A phenylalanine in a loop, just after a proline, is the most distinctive residue of this site on UDP-glucose 6-dehydrogenase TuaD from Thermotalea metallivorans.

Target sequence: MNEDIGVLIADVAMKILIEANKPVKNANVFIMGITFKENCPDIRNSKTGDIAKRLKAHQINVQIVDPVADKEDVQRIYQIEMTKLQDVREADCIIFAVAHNEFRTMSYKELDAMYKEMPFNKNIIIDVKSIFNKEELEKKGYIYWSL

Starting minibinder, 85 residues: SAELDRARRILRENATLDEVERAMAAVDAADLPDSMSTEEKIEIIYRAMRRAGLVPAIRNSYAILYLADPEAPRRVLEERRRALQ

Computed backbone of the complex, before any changes:
């Protein structure tokens, strides 16, 4: 199971996209975090690459965001050019893969602004490390999943 | 329908007085000429509510009710406002 956790998370994201009546192909998915653990810049053995690879195999638009990881190291090791946190917009689904303090302290207004601005849009959040309150997000109208 | 019933409940039971007032103000400020389609009106209302800081639950519930009856969501919000005062 542990060697398949990235595939599990990606497959959950795709299943939830389908259940929300969102096309999987060309969906905009952001993965928040690529470090091994929270608040540490170590990117060795990150599961985010596996999540991204699985999603990209289904023609999903995947962007990686990590305000703690060193941009040059991520480019060198993973061949990924990260998106800046302030540039996240038009998301269909956001996957919080690492519990960085920068994500934990995000306001709901900041979170809402990252998603597509479309009537009936369902904001999907996959909160791998349970850094947000499920009941609060569901009350606000989010589709929430956690490991 | 179950979707309409849920949307009505969200506005009637979960909206705070501040949310009700922000929602009604956002709609009142919107330019919605009669020639505009219902779908276009919903897009304008939805974006105005998002700019006003209203959460997805409120703005989607308004849109769901509006699609079925353009007067229904304001009626429900007015009932909610009266209940909260």

The binder's third and fourth helices meet that residue, Phe120, and its surroundings. All structures and binding outcomes here are computer predictions, not measurements. Each step makes replacements in the best binder so far, the baseline, and is compared with it.

Problem. Sort Arg50→Asn/Pro56→Gly/Ala57→Gln into one of three bins: stronger binder, weaker binder or no change.

Solution. A much weaker binder is predicted. In the baseline, Arg50 hydrogen-bonds to the target backbone at Asp112, Ala113 and Tyr115 and forms a salt bridge with Glu117, while Pro56 and Ala57 rest on target Tyr142 and Lys140, respectively. The variant cannot be placed reliably, and no single replacement can be blamed.

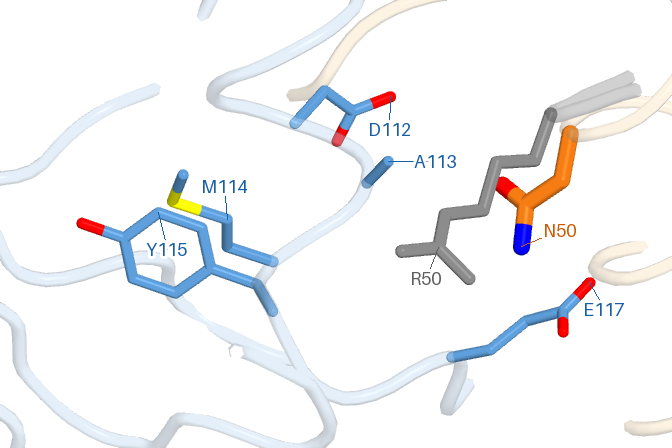
Arg50→Asn, overlaid on the baseline pose, with the old side chain gray, the new one orange, and target Asp112 to Tyr115 and Glu117 blue. The close-ups each come from a single predicted structure, whose polar contacts are dashed; only those that persist from model to model count as bonds in the text.

Problem. Does Glu43→Lys/Tyr46→Phe/Arg59→His strengthen binding?

Solution. No, predicted binding gets far weaker. Glu43 and Tyr46 originally lie against target Pro119, Tyr46 hydrogen-bonds to the backbone of target Met118, and Arg59 pairs with target Asp112. A mostly neutral histidine may forfeit that salt bridge, but there is no trustworthy structure to check.

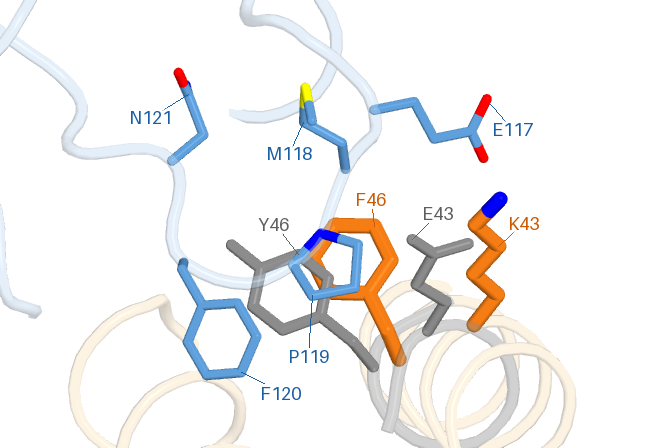
Tyr46→Phe/Glu43→Lys beside target Glu117 to Asn121.

Problem. Asn14→Ser/Ile42→Leu/Arg47→Ser: good idea or bad idea for binding?

Solution. Bad idea; modelled binding drops. Position 14 loses its faint contact with target Lys139. Leu42 keeps target Pro119 and adds Phe120, and Ser47 adds a hydrogen bond to target Glu117. Elsewhere, Leu67 gains contact with target Phe120, but Asn60 stops packing there and Tyr46 loses its backbone bond, losses that may outweigh the gains.

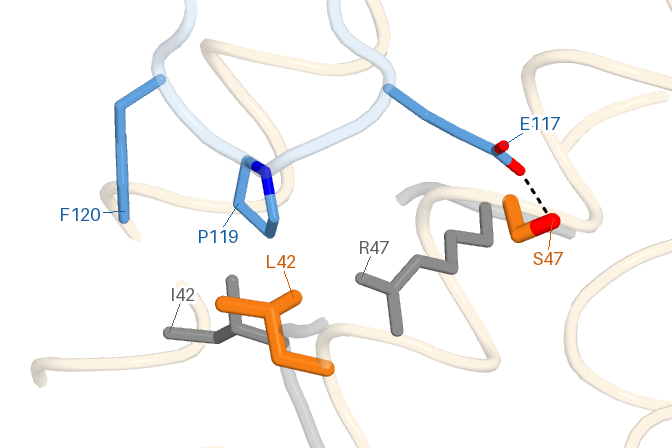
Ile42→Leu/Arg47→Ser with target Glu117, Pro119 and Phe120.

Problem. Would you expect Arg47→Asp to destabilise the complex?

Solution. Yes, it is predicted to be greatly destabilised. Arg47, on the third helix, lies against target Glu117. Aspartate puts a negative charge beside that negative side chain, so repulsion is the likely cause.

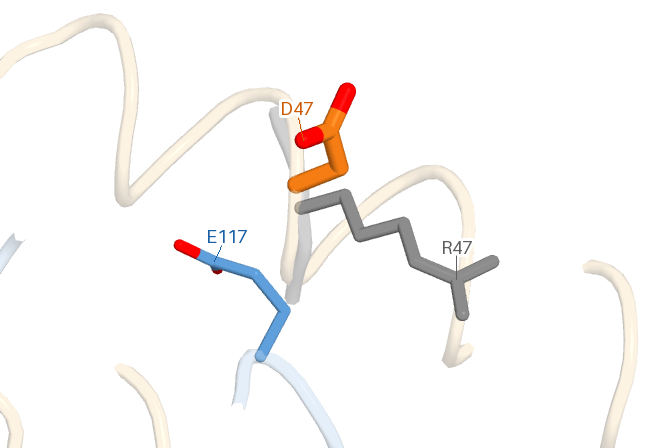
Arg47→Asp next to target Glu117.

Problem. Where does Ala57→Gln belong: stronger, weaker or unchanged?

Solution. Much weaker, by prediction. Ala57, on the fourth helix, nestles against target Lys140, and their backbones share a hydrogen bond. Glutamine keeps the bond but loses the packing, which suggests that a compact side chain fits here better than a long polar one.

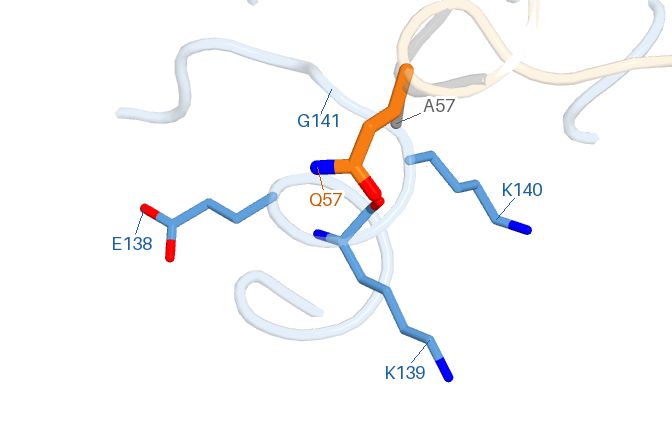
Ala57→Gln with target Glu138 to Gly141.

Problem. Does Arg47→Tyr/Arg59→Gly/Asn60→Ser tighten the binder's hold?

Solution. No, computed binding becomes far weaker. The old side chains meet target Glu117, Asp112 and Phe120, respectively, with Asn60 bonding to the Phe120 backbone. Glycine cannot form a salt bridge and serine has less reach than asparagine, but without a dependable model of the complex these remain possible causes only.

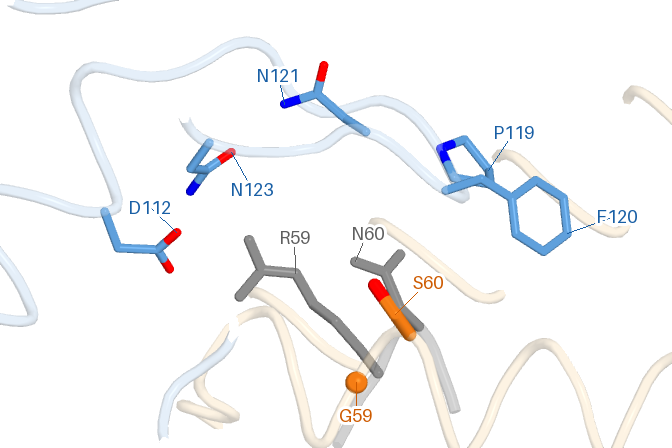
Asn60→Ser/Arg59→Gly, overlaid on the baseline pose, near target Asp112, Phe120 and Asn121.

Problem. Is Tyr46→Arg a good or a bad idea for binding?

Solution. Bad idea; predicted binding drops sharply. Tyr46, on the third helix, covers target Met118 and Pro119. No convincing arrangement emerges with arginine, perhaps because a flexible, charged chain substitutes poorly for a flat ring against proline.

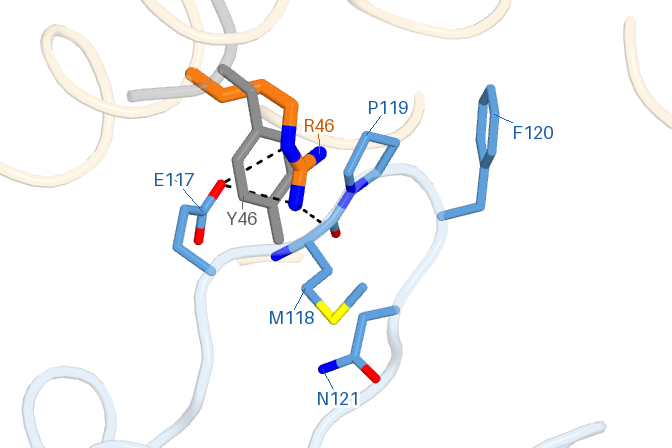
Tyr46→Arg facing target Glu117 to Asn121.

Problem. Would you expect Tyr46→His/Val55→Thr/Ile64→Val to destabilise the complex?

Solution. No, the complex is predicted to be stabilised. His46 keeps a ring against target Met118 and Pro119, while its hydrogen bond shifts from the Met118 backbone to that of Glu117. Thr55 and Val64 retain their predecessors' contacts with target Lys140 and Phe120. The credit cannot be divided, and all three enter the baseline.

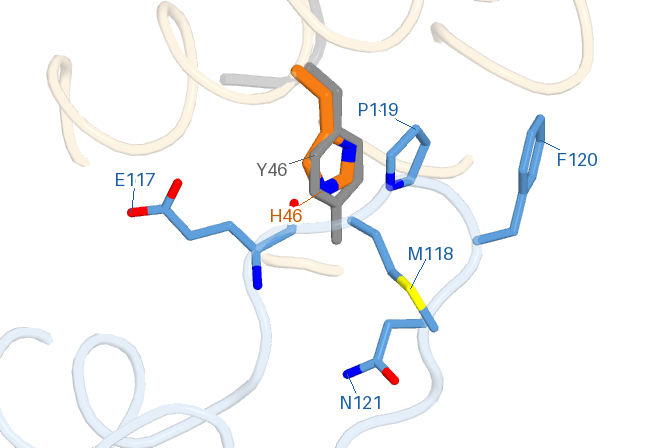
Tyr46→His alongside target Glu117 to Asn121.

Problem. Sort Ile42→Phe/Ala63→Val/Leu67→His: stronger binder, weaker binder or no change?

Solution. A weaker binder is predicted. Phe42 and Val63 still meet target Pro119 and Phe120, respectively, so their extra bulk finds no new partner. His67 gives up leucine's light touch on Phe120, and binder Asn60 stops packing there too. Crowding around the loop may be responsible.

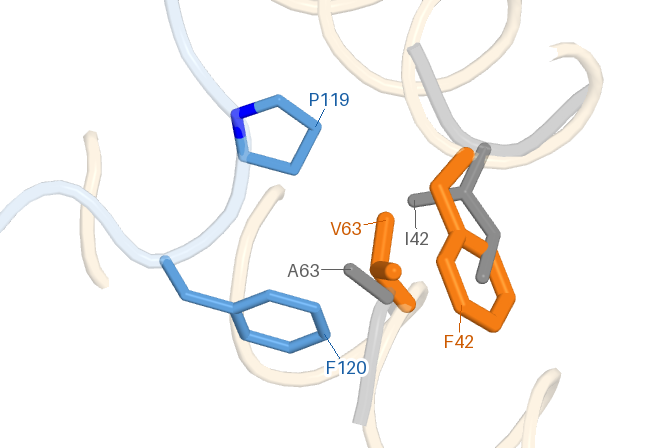
Ile42→Phe/Ala63→Val with target Pro119 and Phe120.

Problem. Does Ala63→Gly strengthen binding?

Solution. Yes, it strengthens predicted binding and joins the baseline. Without its methyl group, this fourth-helix position only grazes target Phe120. Binder Leu67 now settles against that ring and Asn14 against target Lys139, although Asn60 loses a hydrogen bond to the target's Asn121 backbone. Glycine usually costs helix stability, but here the extra room may let Phe120 sit better.

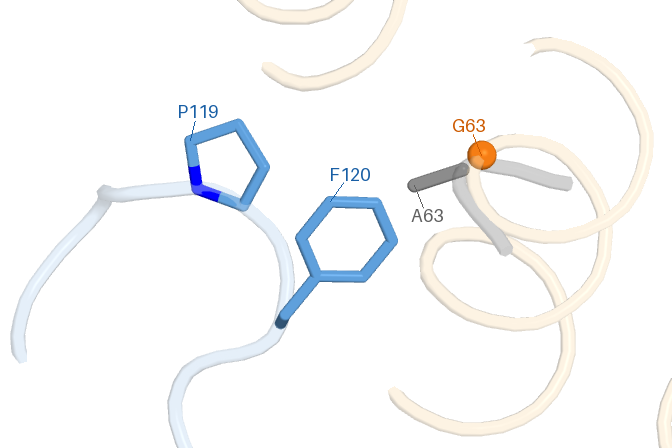
Ala63→Gly opposite target Pro119 and Phe120.

Problem. Glu43→Val: good idea or bad idea?

Solution. Neither, really. Modelled binding holds about steady, and the baseline keeps Glu43. Both side chains lean on target Pro119, so this contact seems not to need a charge. Binder Arg50 loses a salt bridge it has by now formed with target Asp112, at no evident net cost.

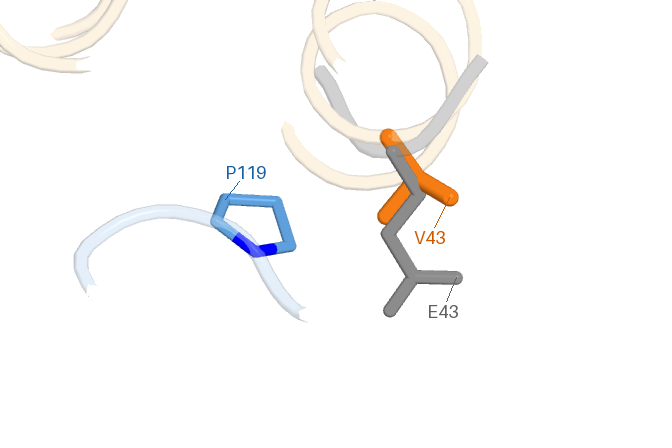
Glu43→Val beside target Pro119.

Problem. Would you expect Arg50→Tyr/Leu54→Lys/Gly63→Met to make the complex less stable?

Solution. Yes, its computed stability falls steeply. Tyr50 still touches target Glu117, but arginine's backbone hydrogen bonds and its salt bridges to Asp112 and Glu117 are gone. Loop position 54 only brushes target Asp112 either way, while Met63 fills the space by target Pro119 and Phe120. Both the lost polar network and the added bulk are plausible causes.

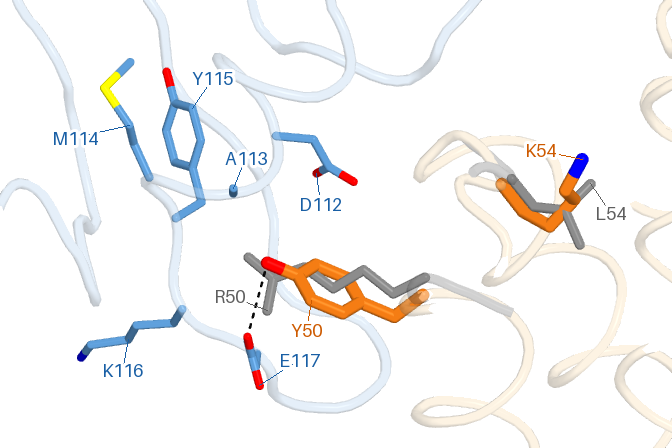
Arg50→Tyr/Leu54→Lys with target Asp112 to Glu117.

Problem. Which bin takes Gly63→Phe: stronger, weaker or unchanged?

Solution. Much weaker, in the prediction. Phe63 presses on target Phe120, which glycine hardly reaches, but binder Ile42 loses that ring and Asn14 loses target Lys139. New contacts elsewhere, such as Pro56 with target Gly141, do not compensate. Bulk at 63 probably changes how the binder seats itself.

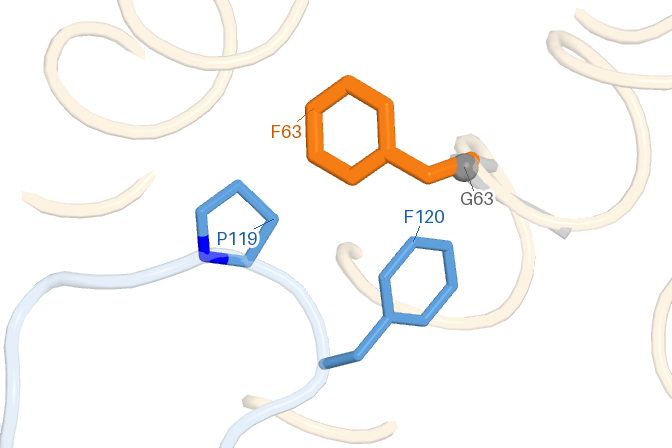
Gly63→Phe near target Pro119 and Phe120.

Problem. Does Val64→Ala strengthen binding?

Solution. No, predicted binding stays about the same, and Val64 remains. The shorter alanine scarcely reaches target Phe120, and binder Arg47 slips off target Glu117. Neither contact appears essential in this baseline.

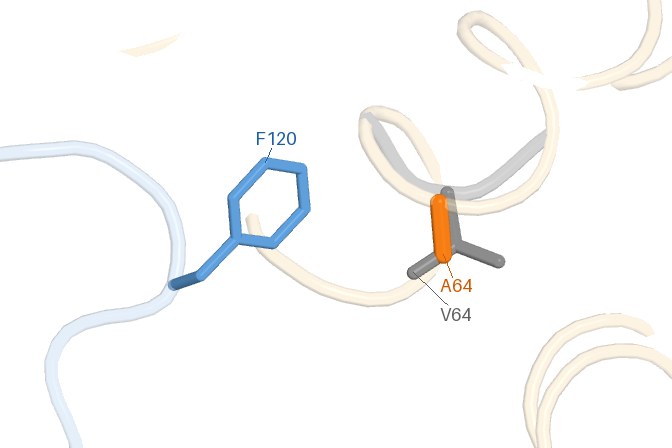
Val64→Ala next to target Phe120.

Problem. Is His46→Phe/Met49→Leu/Thr55→Ser a good or a bad idea?

Solution. Good idea; predicted affinity rises, and all three are carried forward. Phe46 gives up histidine's backbone hydrogen bond and lies on target Pro119 and Phe120 instead of Met118 and Pro119. Position 49 has no lasting target contact before or after, and Ser55 stays on target Lys140. Binder Asn60 loses its bond to the Phe120 backbone. Nonpolar ring packing may explain the gain, though Phe46 is not tested alone.

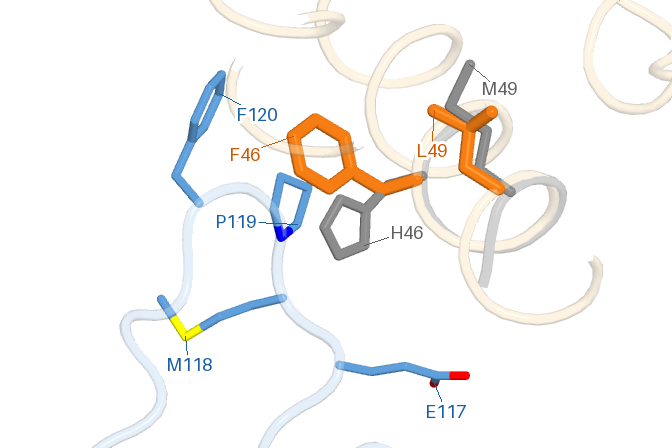
His46→Phe/Met49→Leu with target Glu117 to Phe120.

Problem. Would you expect Phe46→Tyr/Asn60→Arg/Val64→Ala to destabilise the complex?

Solution. Yes, severe destabilisation is predicted. Phe46 and Asn60 lie against target Phe120, which Val64 now only skims, and the variant finds no reliable placement. Since Tyr46 and Ala64 are each tolerated in earlier designs, suspicion falls on the long, charged Arg60, without proof.

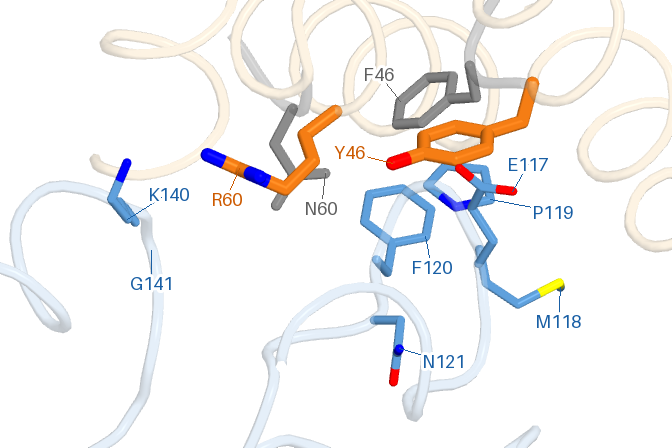
Phe46→Tyr/Asn60→Arg amid target Glu117 to Asn121, Lys140 and Gly141.

The best design overall carries Tyr46→Phe/Met49→Leu/Val55→Ser/Ala63→Gly/Ile64→Val. It is predicted to bind far better than the start, with a confidently modelled interface.

Final sequence: SAELDRARRILRENATLDEVERAMAAVDAADLPDSMSTEEKIEIIFRALRRAGLSPAIRNSYGVLYLADPEAPRRVLEERRRALQ

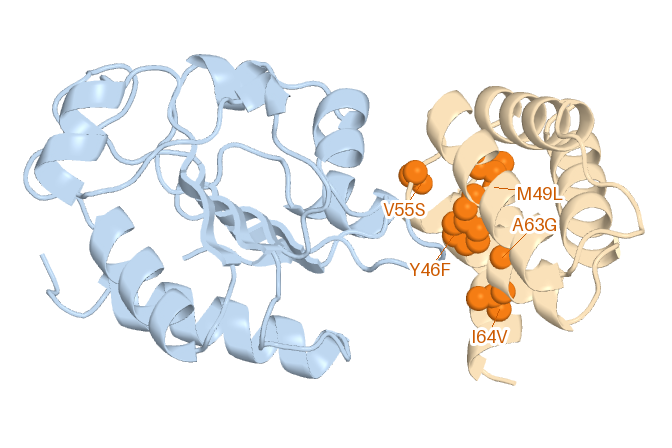
The final complex, with the target pale blue, the binder pale orange and side chains that differ from the start as orange spheres.

The predictions favor a binder that surrounds target Pro119 and Phe120 while leaving them room. That means a ring at binder position 46, phenylalanine in the best design, and glycine at 63, with Ile42 against the proline and Asn60 and Leu67 against Phe120. Position 43 tolerates valine, and 64 tolerates alanine.

Around this patch, the favored designs keep Arg50 for the target's backbone and acidic side chains and Arg59 for Asp112, though neither arginine is replaced alone. Small residues at binder positions 55 and 57 meet target Lys140, and Pro56 meets target Gly141 and Tyr142. The predictions argue against a negative charge at 47, arginine at 46, glutamine at 57 and bulk at 63.